The starting design is a helical minibinder of 85 residues, modelled with its first two helices lying against a putative ester cyclase from Chitinophagaceae. All structures and binding outcomes described here come from computation, and none has been measured.

The starting binder sequence is: DVKIRYMIHFIEQIVEELKSKLDEGNPDNPREFIELLKLLKKMIKTLMKMAKGLDEEERKKVKKIVKKIMEQIFELMEKFEKMAN

The target sequence is: MSINSNKEVVARFNREVIAGKNLQSFDALMAPDFVNHSAPPGVSPAADGMIAFLQNVLWKAFSDIRIDILDQVGEGEKISTRKNVSGVHVGEFFGIPATNKRINIEMLEIVTVQNGQYLEHWSIWNYLKVMAQVRS

Folding the sequences together gives this model.
Amino acid sequence: MSINSNKEVVARFNREVIAGKNLQSFDALMAPDFVNHSAPPGVSPAADGMIAFLQNVLWKAFSDIRIDILDQVGEGEKISTRKNVSGVHVGEFFGIPATNKRINIEMLEIVTVQNGQYLEHWSIWNYLKVMAQVRS
Amino acid sequence: DVKIRYMIHFIEQIVEELKSKLDEGNPDNPREFIELLKLLKKMIKTLMKMAKGLDEEERKKVKKIVKKIMEQIFELMEKFEKMAN
Repeated sequence: MSINSNKEVVARFNREVIAGKNLQSFDALMAPDFVNHSAPPGVSPAADGMIAFLQNVLWKAFSDIRIDILDQVGEGEKISTRKNVSGVHVGEFFGIPATNKRINIEMLEIVTVQNGQYLEHWSIWNYLKVMAQVRS
Repeated sequence: DVKIRYMIHFIEQIVEELKSKLDEGNPDNPREFIELLKLLKKMIKTLMKMAKGLDEEERKKVKKIVKKIMEQIFELMEKFEKMAN
């Protein structure tokens, strides 16, 4: 029962928060003690670090963000998701001015979901492959 | 500043990737190696521009990090030139 419900929590976060920019959904889907284990040094691993990345980096650099969930597997409270995040490069992204190209960010992530909320997050993505798209 | 921290993180990862490629021998694609160095220099220029908006203490921390990164880039350029000749 809870694995399918936990998959839907991840799907809601991607649809409503990352793509939809719904801050009410962000607040509802994040546990008060959330930890992003993939936060860089000096970035808050709590929810405020994640929303700061969305607001100051992702949503500034890209428009028309779309999420394709390609695969999901679950065990216990953990959901592993393979996804593609795409958007139009309309703003500065780490020193590269807007190219107006649609780019793709392939990601793998693991989320621990408890009580319908994100408790823990790990992610990995290939930043060089993303940078190659904005250069070409 | 979240954007500055992410930029430092990506710069450091690109530097480590270039080091690894040179430690394995000649780069597979010399043009790609040079283009990555150009990207690093552009990212560092942008980072220093963004750092001007920080208070003095944070700006000093960013400048120290950049100084170390620039030394690493200089060493990578010298090693690459020797291997390419």

Helix 1 supplies most of the interface. Near its beginning, binder R5, Y6 and H9 meet the target loop running from P40 to V43, while binder K3 forms a salt bridge with target E92. Further along, binder F10 rests against target F94, W125 and Y127, and binder E17 reaches target L128. From helix 2, binder L39, M43 and T46 cover target F94, G95, I96 and M131.

Step 1 tests R5L, and the binder is predicted to bind the target as before. Leucine lies against target G42 and V43 just as arginine does, suggesting that this loop needs only some side-chain carbon beside it and makes little use of the charge. The starting design remains the current lead.

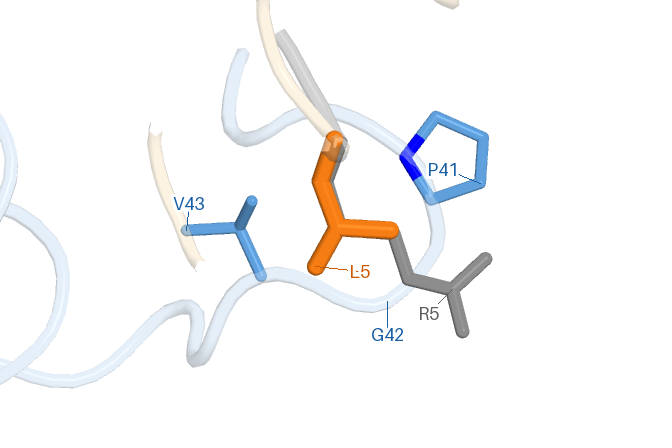
R5L beside target P41, G42 and V43, with the old side chain in gray, the new one in orange and target residues in blue. Only one of the repeated predictions is pictured each time, with dashes for its possible hydrogen bonds; some don't hold up in repeat predictions, and the text doesn't count them.

Step 2 tests L36I, for which the predicted binding outlook is positive. In helix 2, the leucine only grazes target L128, whereas isoleucine settles against both L128 and M131; binder M43 also gains target I96. The two side chains are isomers, so the benefit probably comes from shape, with the earlier branch of isoleucine fitting this hydrophobic patch more closely. This variant becomes the current lead.

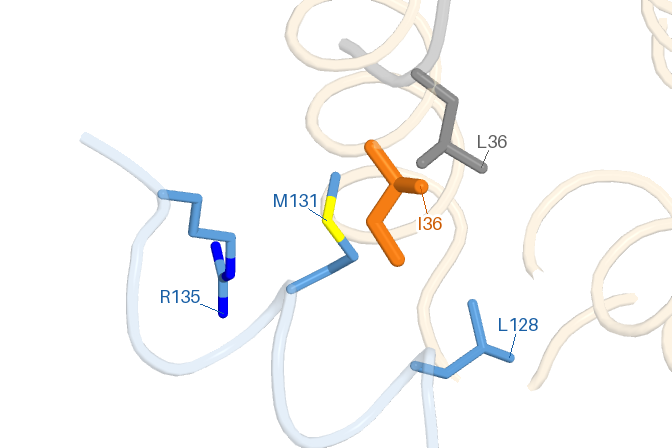
L36I near target L128, M131 and R135.

Once Y6L/K42T is introduced in step 3, the modelled binder is neither tighter nor weaker. Leucine keeps the tyrosine's contacts with target P40, V43, F53 and F94, so an aromatic ring seems dispensable there. Threonine gives up the lysine's contact with target P97 and only brushes G95. The salt bridge from binder K3 to target E92 also disappears, without evident net cost. Neither mutation is kept.

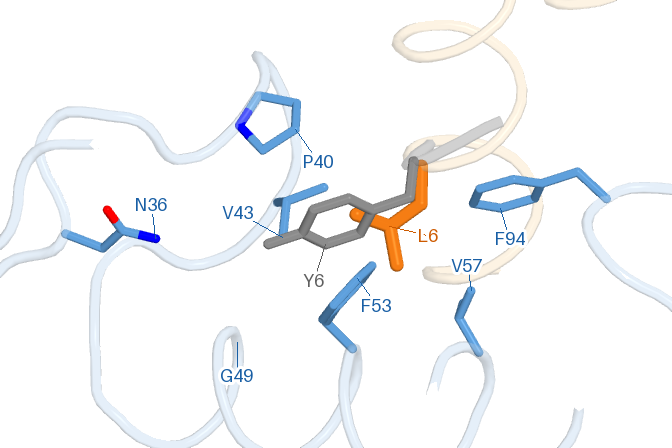
Y6L among target P40, V43, F53 and F94.

In step 4, E35A is predicted to be on par with the current lead. The glutamate hardly reaches target R135, so removing its charge sacrifices no salt bridge. Alanine does rest against that arginine, but binder E17 loses its hydrogen bond to the backbone of target Y127. The current lead stands.

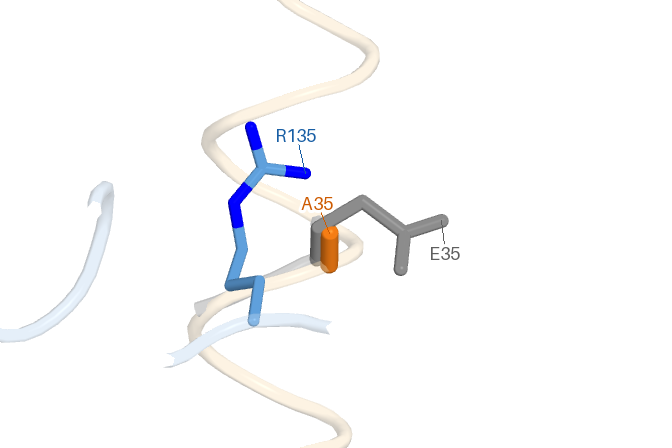
E35A next to target R135.

With F10N in step 5, the binder is expected to hold the target more loosely. The phenylalanine sits in a largely aromatic pocket formed by target F93, F94, W125, Y127, V130 and M131, of which asparagine reaches only F94 and Y127. A small polar amide presumably leaves the pocket underfilled, and a new hydrogen bond from binder T46 to the backbone of target G95 does not compensate. F10 stays.

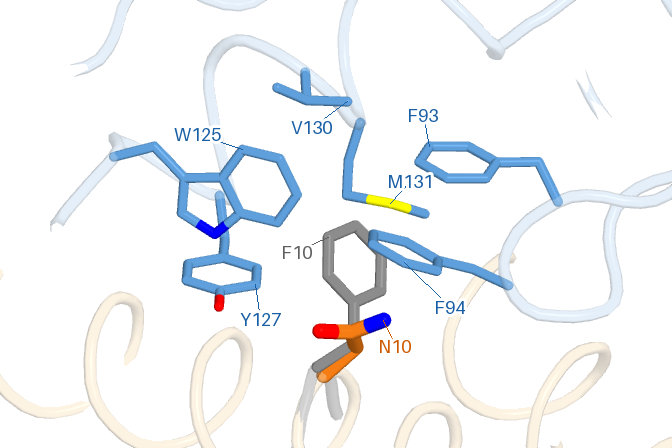
F10N among target F93, F94, W125, Y127, V130 and M131.

For I14L in step 6, the computed outlook is neutral. Isoleucine touches target M131, and leucine extends this to Y127 and L128. However, binder F10 loses target V130 and binder I36 loses target M131. The mutation appears to redistribute hydrophobic packing without improving it, and is not retained.

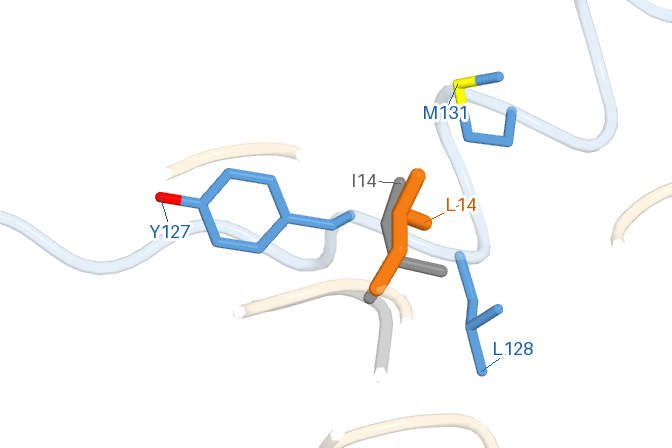
I14L facing target Y127, L128 and M131.

Step 7 introduces E32W, and the design becomes a weaker binder in the prediction. The glutamate lies at the fringe of the interface, just within reach of target A132 and R135, while tryptophan leans on target L128. The contacts do not explain the decline, although losing a negative charge near R135 might contribute. The mutation is discarded.

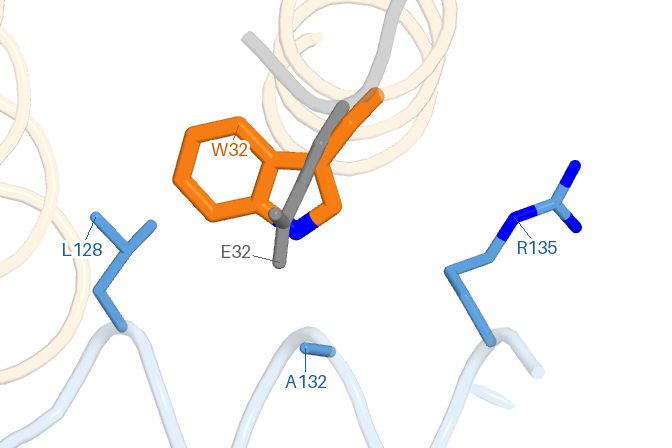
E32W near target L128, A132 and R135.

The K3Y/F10Y variant of step 8 is likely, by prediction, to match the current lead. At binder position 3, tyrosine trades the salt bridge with target E92 for packing on N56, V57 and F94 and a hydrogen bond to the F94 backbone. At position 10, it keeps the aromatic neighbours but loses target V130 and M131, perhaps because a hydroxyl suits that nonpolar corner poorly. A gain and a loss may cancel, though the pair cannot be separated. Neither is carried forward.

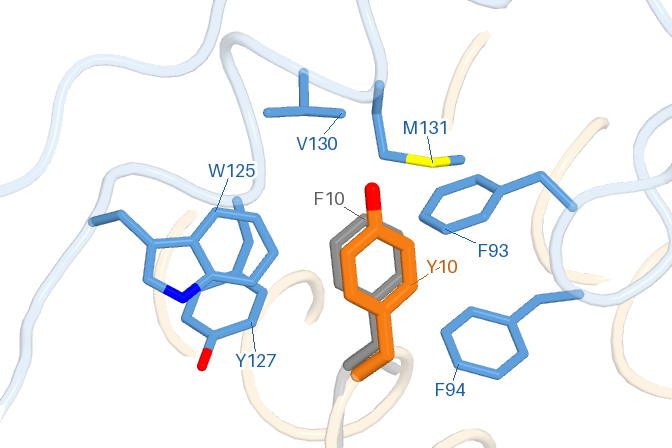
F10Y among target F93, F94, W125, Y127, V130 and M131.

With R5Y in step 9, predicted binding stays as it was. Tyrosine meets target G42 and V43, as arginine and leucine do, while binder I36 loses target M131. Charged, aliphatic and aromatic side chains thus perform alike at this position, and the current lead is unchanged.

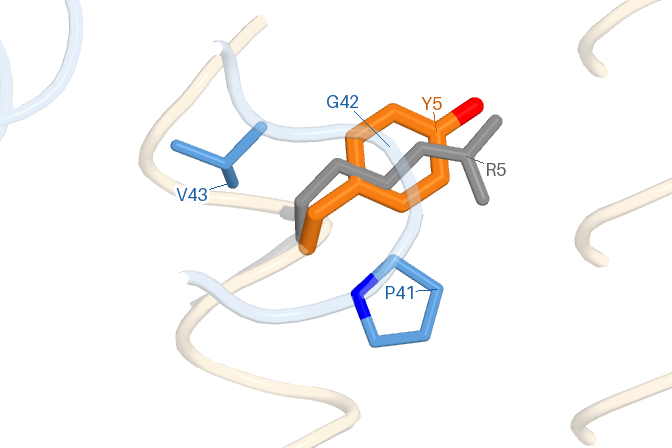
R5Y beside target P41, G42 and V43.

Step 10 combines Y6H/E17I/L18Y/K42R, and the predicted outlook is negative. The more polar histidine loses target V43. Isoleucine cannot make the hydrogen bonds that binder E17 forms with the backbone of target Y127 and L128, and retains only packing on L128. Tyrosine at position 18 keeps its contact with target L128, while arginine merely skims target G95 and P97. The lost hydrogen bonds are a plausible cause, but no mutation is tested alone, and all are dropped.

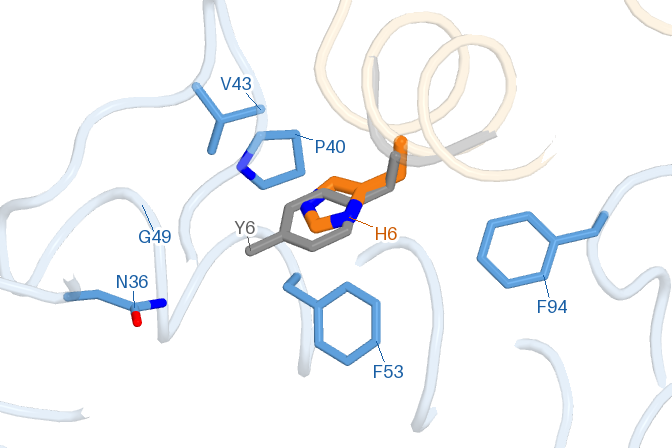
Y6H among target P40, V43, F53 and F94.

Once I14K is introduced in step 11, the design is predicted to be a far weaker binder. Lysine gives up target M131 and scarcely reaches L128, and the whole binder shifts, with binder F10 losing target V130 and M131 and binder Q13 losing target Y127. Since leucine is tolerated here, the likely problem is the cost of burying a charge against a hydrophobic surface. The current lead is kept.

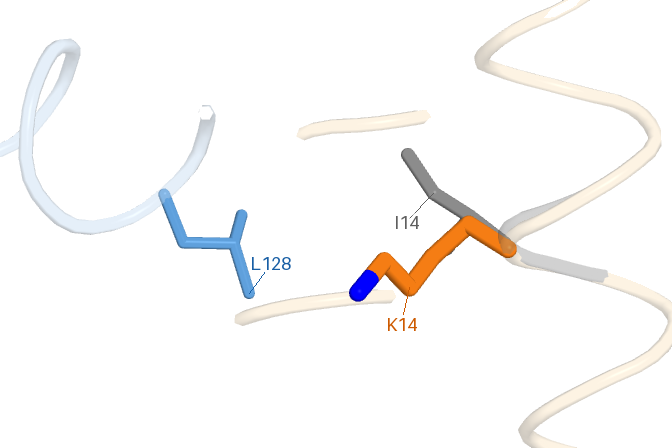
I14K near target L128, with the old binder laid onto the new pose.

In step 12, Y6M/L39D is computed to bind more tightly than the current lead. Flexible methionine lets go of target P40 but stays against V43, F53 and F94. Aspartate preserves the leucine's contacts with target M131 and R135 and adds a salt bridge to R135. Binder H9 and I14 also gain target Y127, although binder F10 loses target M131. The charge pairing is an attractive explanation, but its effect cannot be separated from that of the methionine. Both mutations pass into the new current lead.

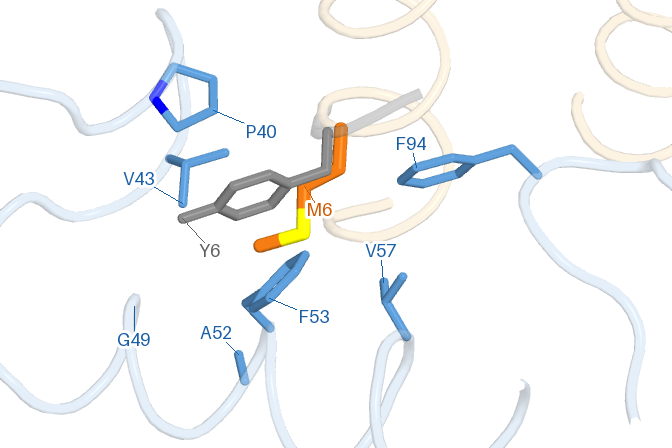
Y6M among target P40, V43, A52, F53 and F94.

With I14L/E17F/E32A/L40N in step 13, the binder is expected to bind far more loosely. No reliable placement emerges, so only the old contacts are informative. Phenylalanine cannot reproduce the hydrogen bonds from binder E17 to the target backbone, asparagine puts a polar group near target M131, and alanine removes a peripheral charge near target A132. I14L alone was neutral in an earlier lead, which points tentatively to the other mutations or their combination. None is kept.

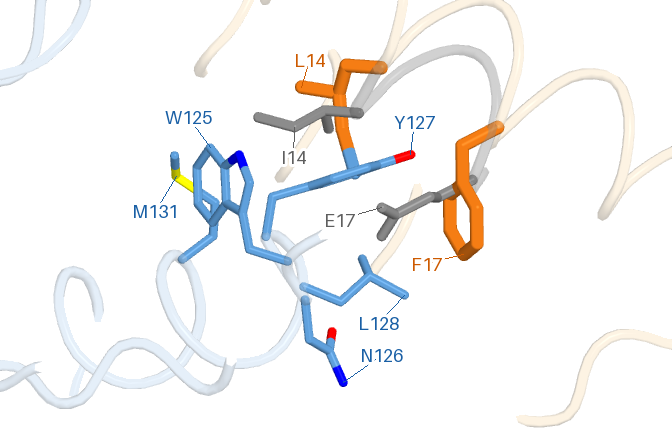
E17F and I14L near target W125, N126, Y127, L128 and M131.

For R5Y/A84V in step 14, the modelled binding outlook is negative. Tyrosine touches target G42 as arginine does, and position 84, in helix 3, has no lasting contact with the target in either form. Elsewhere, binder F10, E17 and L18 lose packing on target F93, Y127 and L128, respectively, while other contacts appear. R5Y was previously neutral, so an indirect effect of valine, a poorer helix former than alanine, is possible, but the cause is unclear. The pair is rejected.

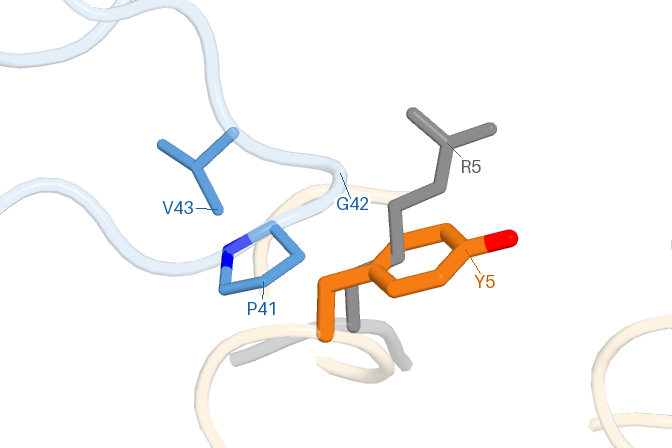
R5Y beside target P41, G42 and V43.

Once K3M/R5Y/Q13K/I14V is introduced in step 15, the design becomes a tighter binder in the prediction. Binder K3 by now only grazes target N56 and F94, whereas methionine lies firmly against both and against V57. The other substitutions preserve their contacts: tyrosine with target G42, lysine with Y127, and valine with Y127 and M131. Binder F10 regains target M131, while binder H9 loses its hydrogen bond to target Y127. Fuller nonpolar packing may account for the gain, though no single mutation can be credited. This variant takes over as the current lead.

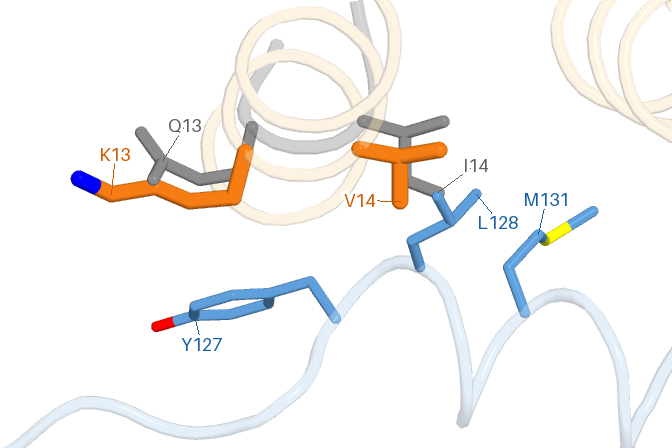
I14V and Q13K facing target Y127, L128 and M131.

In step 16, E17D/T46I is predicted to be level with the current lead. The shorter aspartate still hydrogen bonds to the backbone of target Y127 and L128, although it no longer packs against Y127. Isoleucine makes closer contact with target G95 than threonine does, while binder M43 loses target F94. The carboxylate seems to matter more than chain length at position 17. Neither mutation is retained.

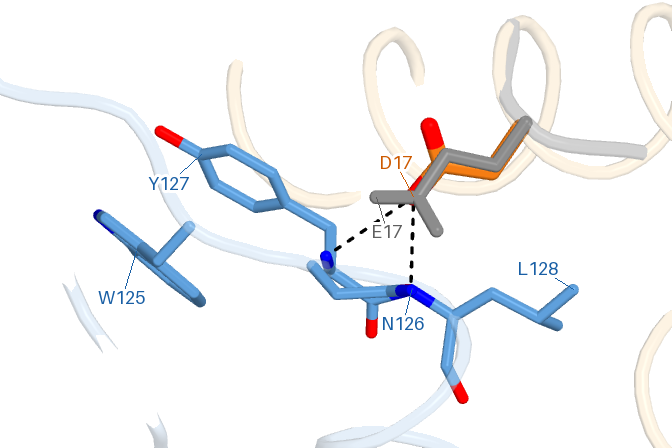
E17D near target W125, N126, Y127 and L128.

With K79E in step 17, the binder is expected to bind as before. This helix 3 position makes no consistent contact with the target as lysine or glutamate, which probably explains why reversing its charge matters so little. Binder M43 again loses target F94, and the current lead stands.

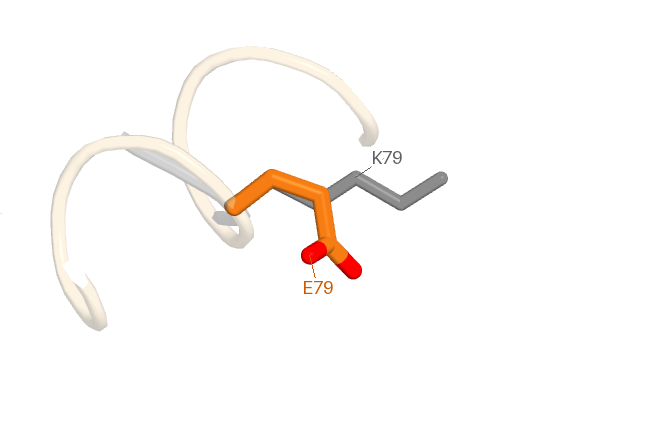
K79E, with no target residue close enough to be drawn.

For E17D/V66L in step 18, the predicted outlook is neutral. Aspartate again keeps the hydrogen bonds to the backbone of target Y127 and L128, and position 66, in helix 3, stays clear of the target. Binder V14 gains target L128 as binder M43 loses target F94. The result supports either acid at position 17, and the variant is not carried forward.

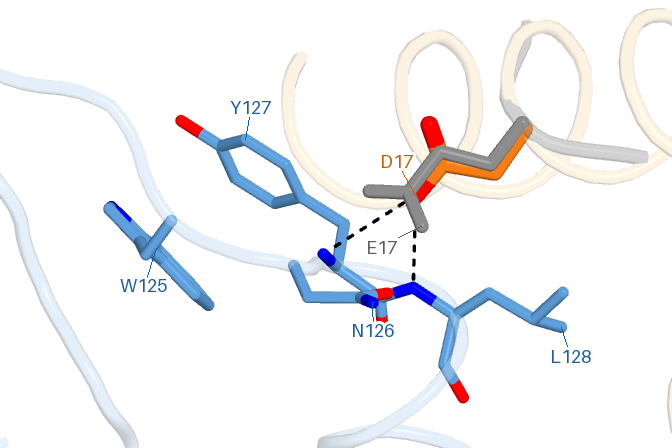
E17D beside target W125, N126, Y127 and L128.

The best design overall is that of step 15, which carries K3M/R5Y/Y6M/Q13K/I14V/L36I/L39D relative to the start. It is predicted to bind far better than the starting design, and its interface is modelled with confidence.

Its sequence is: DVMIYMMIHFIEKVVEELKSKLDEGNPDNPREFIEILKDLKKMIKTLMKMAKGLDEEERKKVKKIVKKIMEQIFELMEKFEKMAN

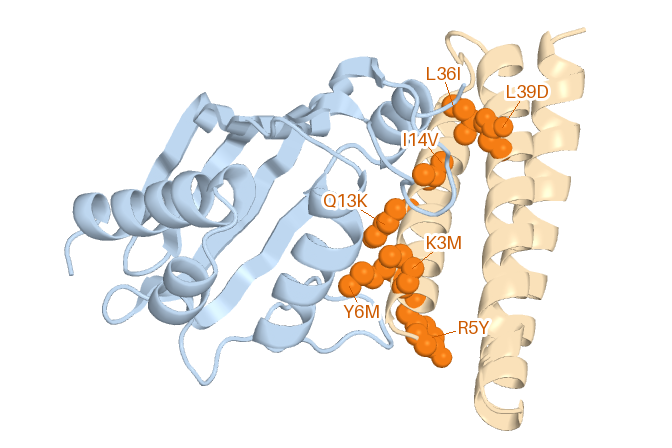
The whole final complex, with the target in pale blue, the binder in pale orange and side chains that differ from the start as orange spheres.

For this target, the predictions favor a hydrophobic binding face with acidic groups at particular points on its edge. Binder position 10 needs a large aromatic side chain for the pocket around target F94, W125 and Y127. Position 14 suits valine, isoleucine or leucine against target Y127 and M131, and position 36 prefers isoleucine to leucine beside target L128. Methionines at binder positions 3 and 6 fit the surface around target F53, V57 and F94, although both enter alongside other mutations. At the edge, the favored designs keep glutamate or aspartate at position 17 for the backbone of target Y127 and L128, and have aspartate at position 39 opposite target R135. Position 5 is permissive.

The predictions argue against a small polar residue at binder position 10, lysine at 14 and tryptophan at 32. With less certainty, because the evidence comes from combined mutations, they also disfavor replacing the acid at position 17 with a hydrophobic side chain.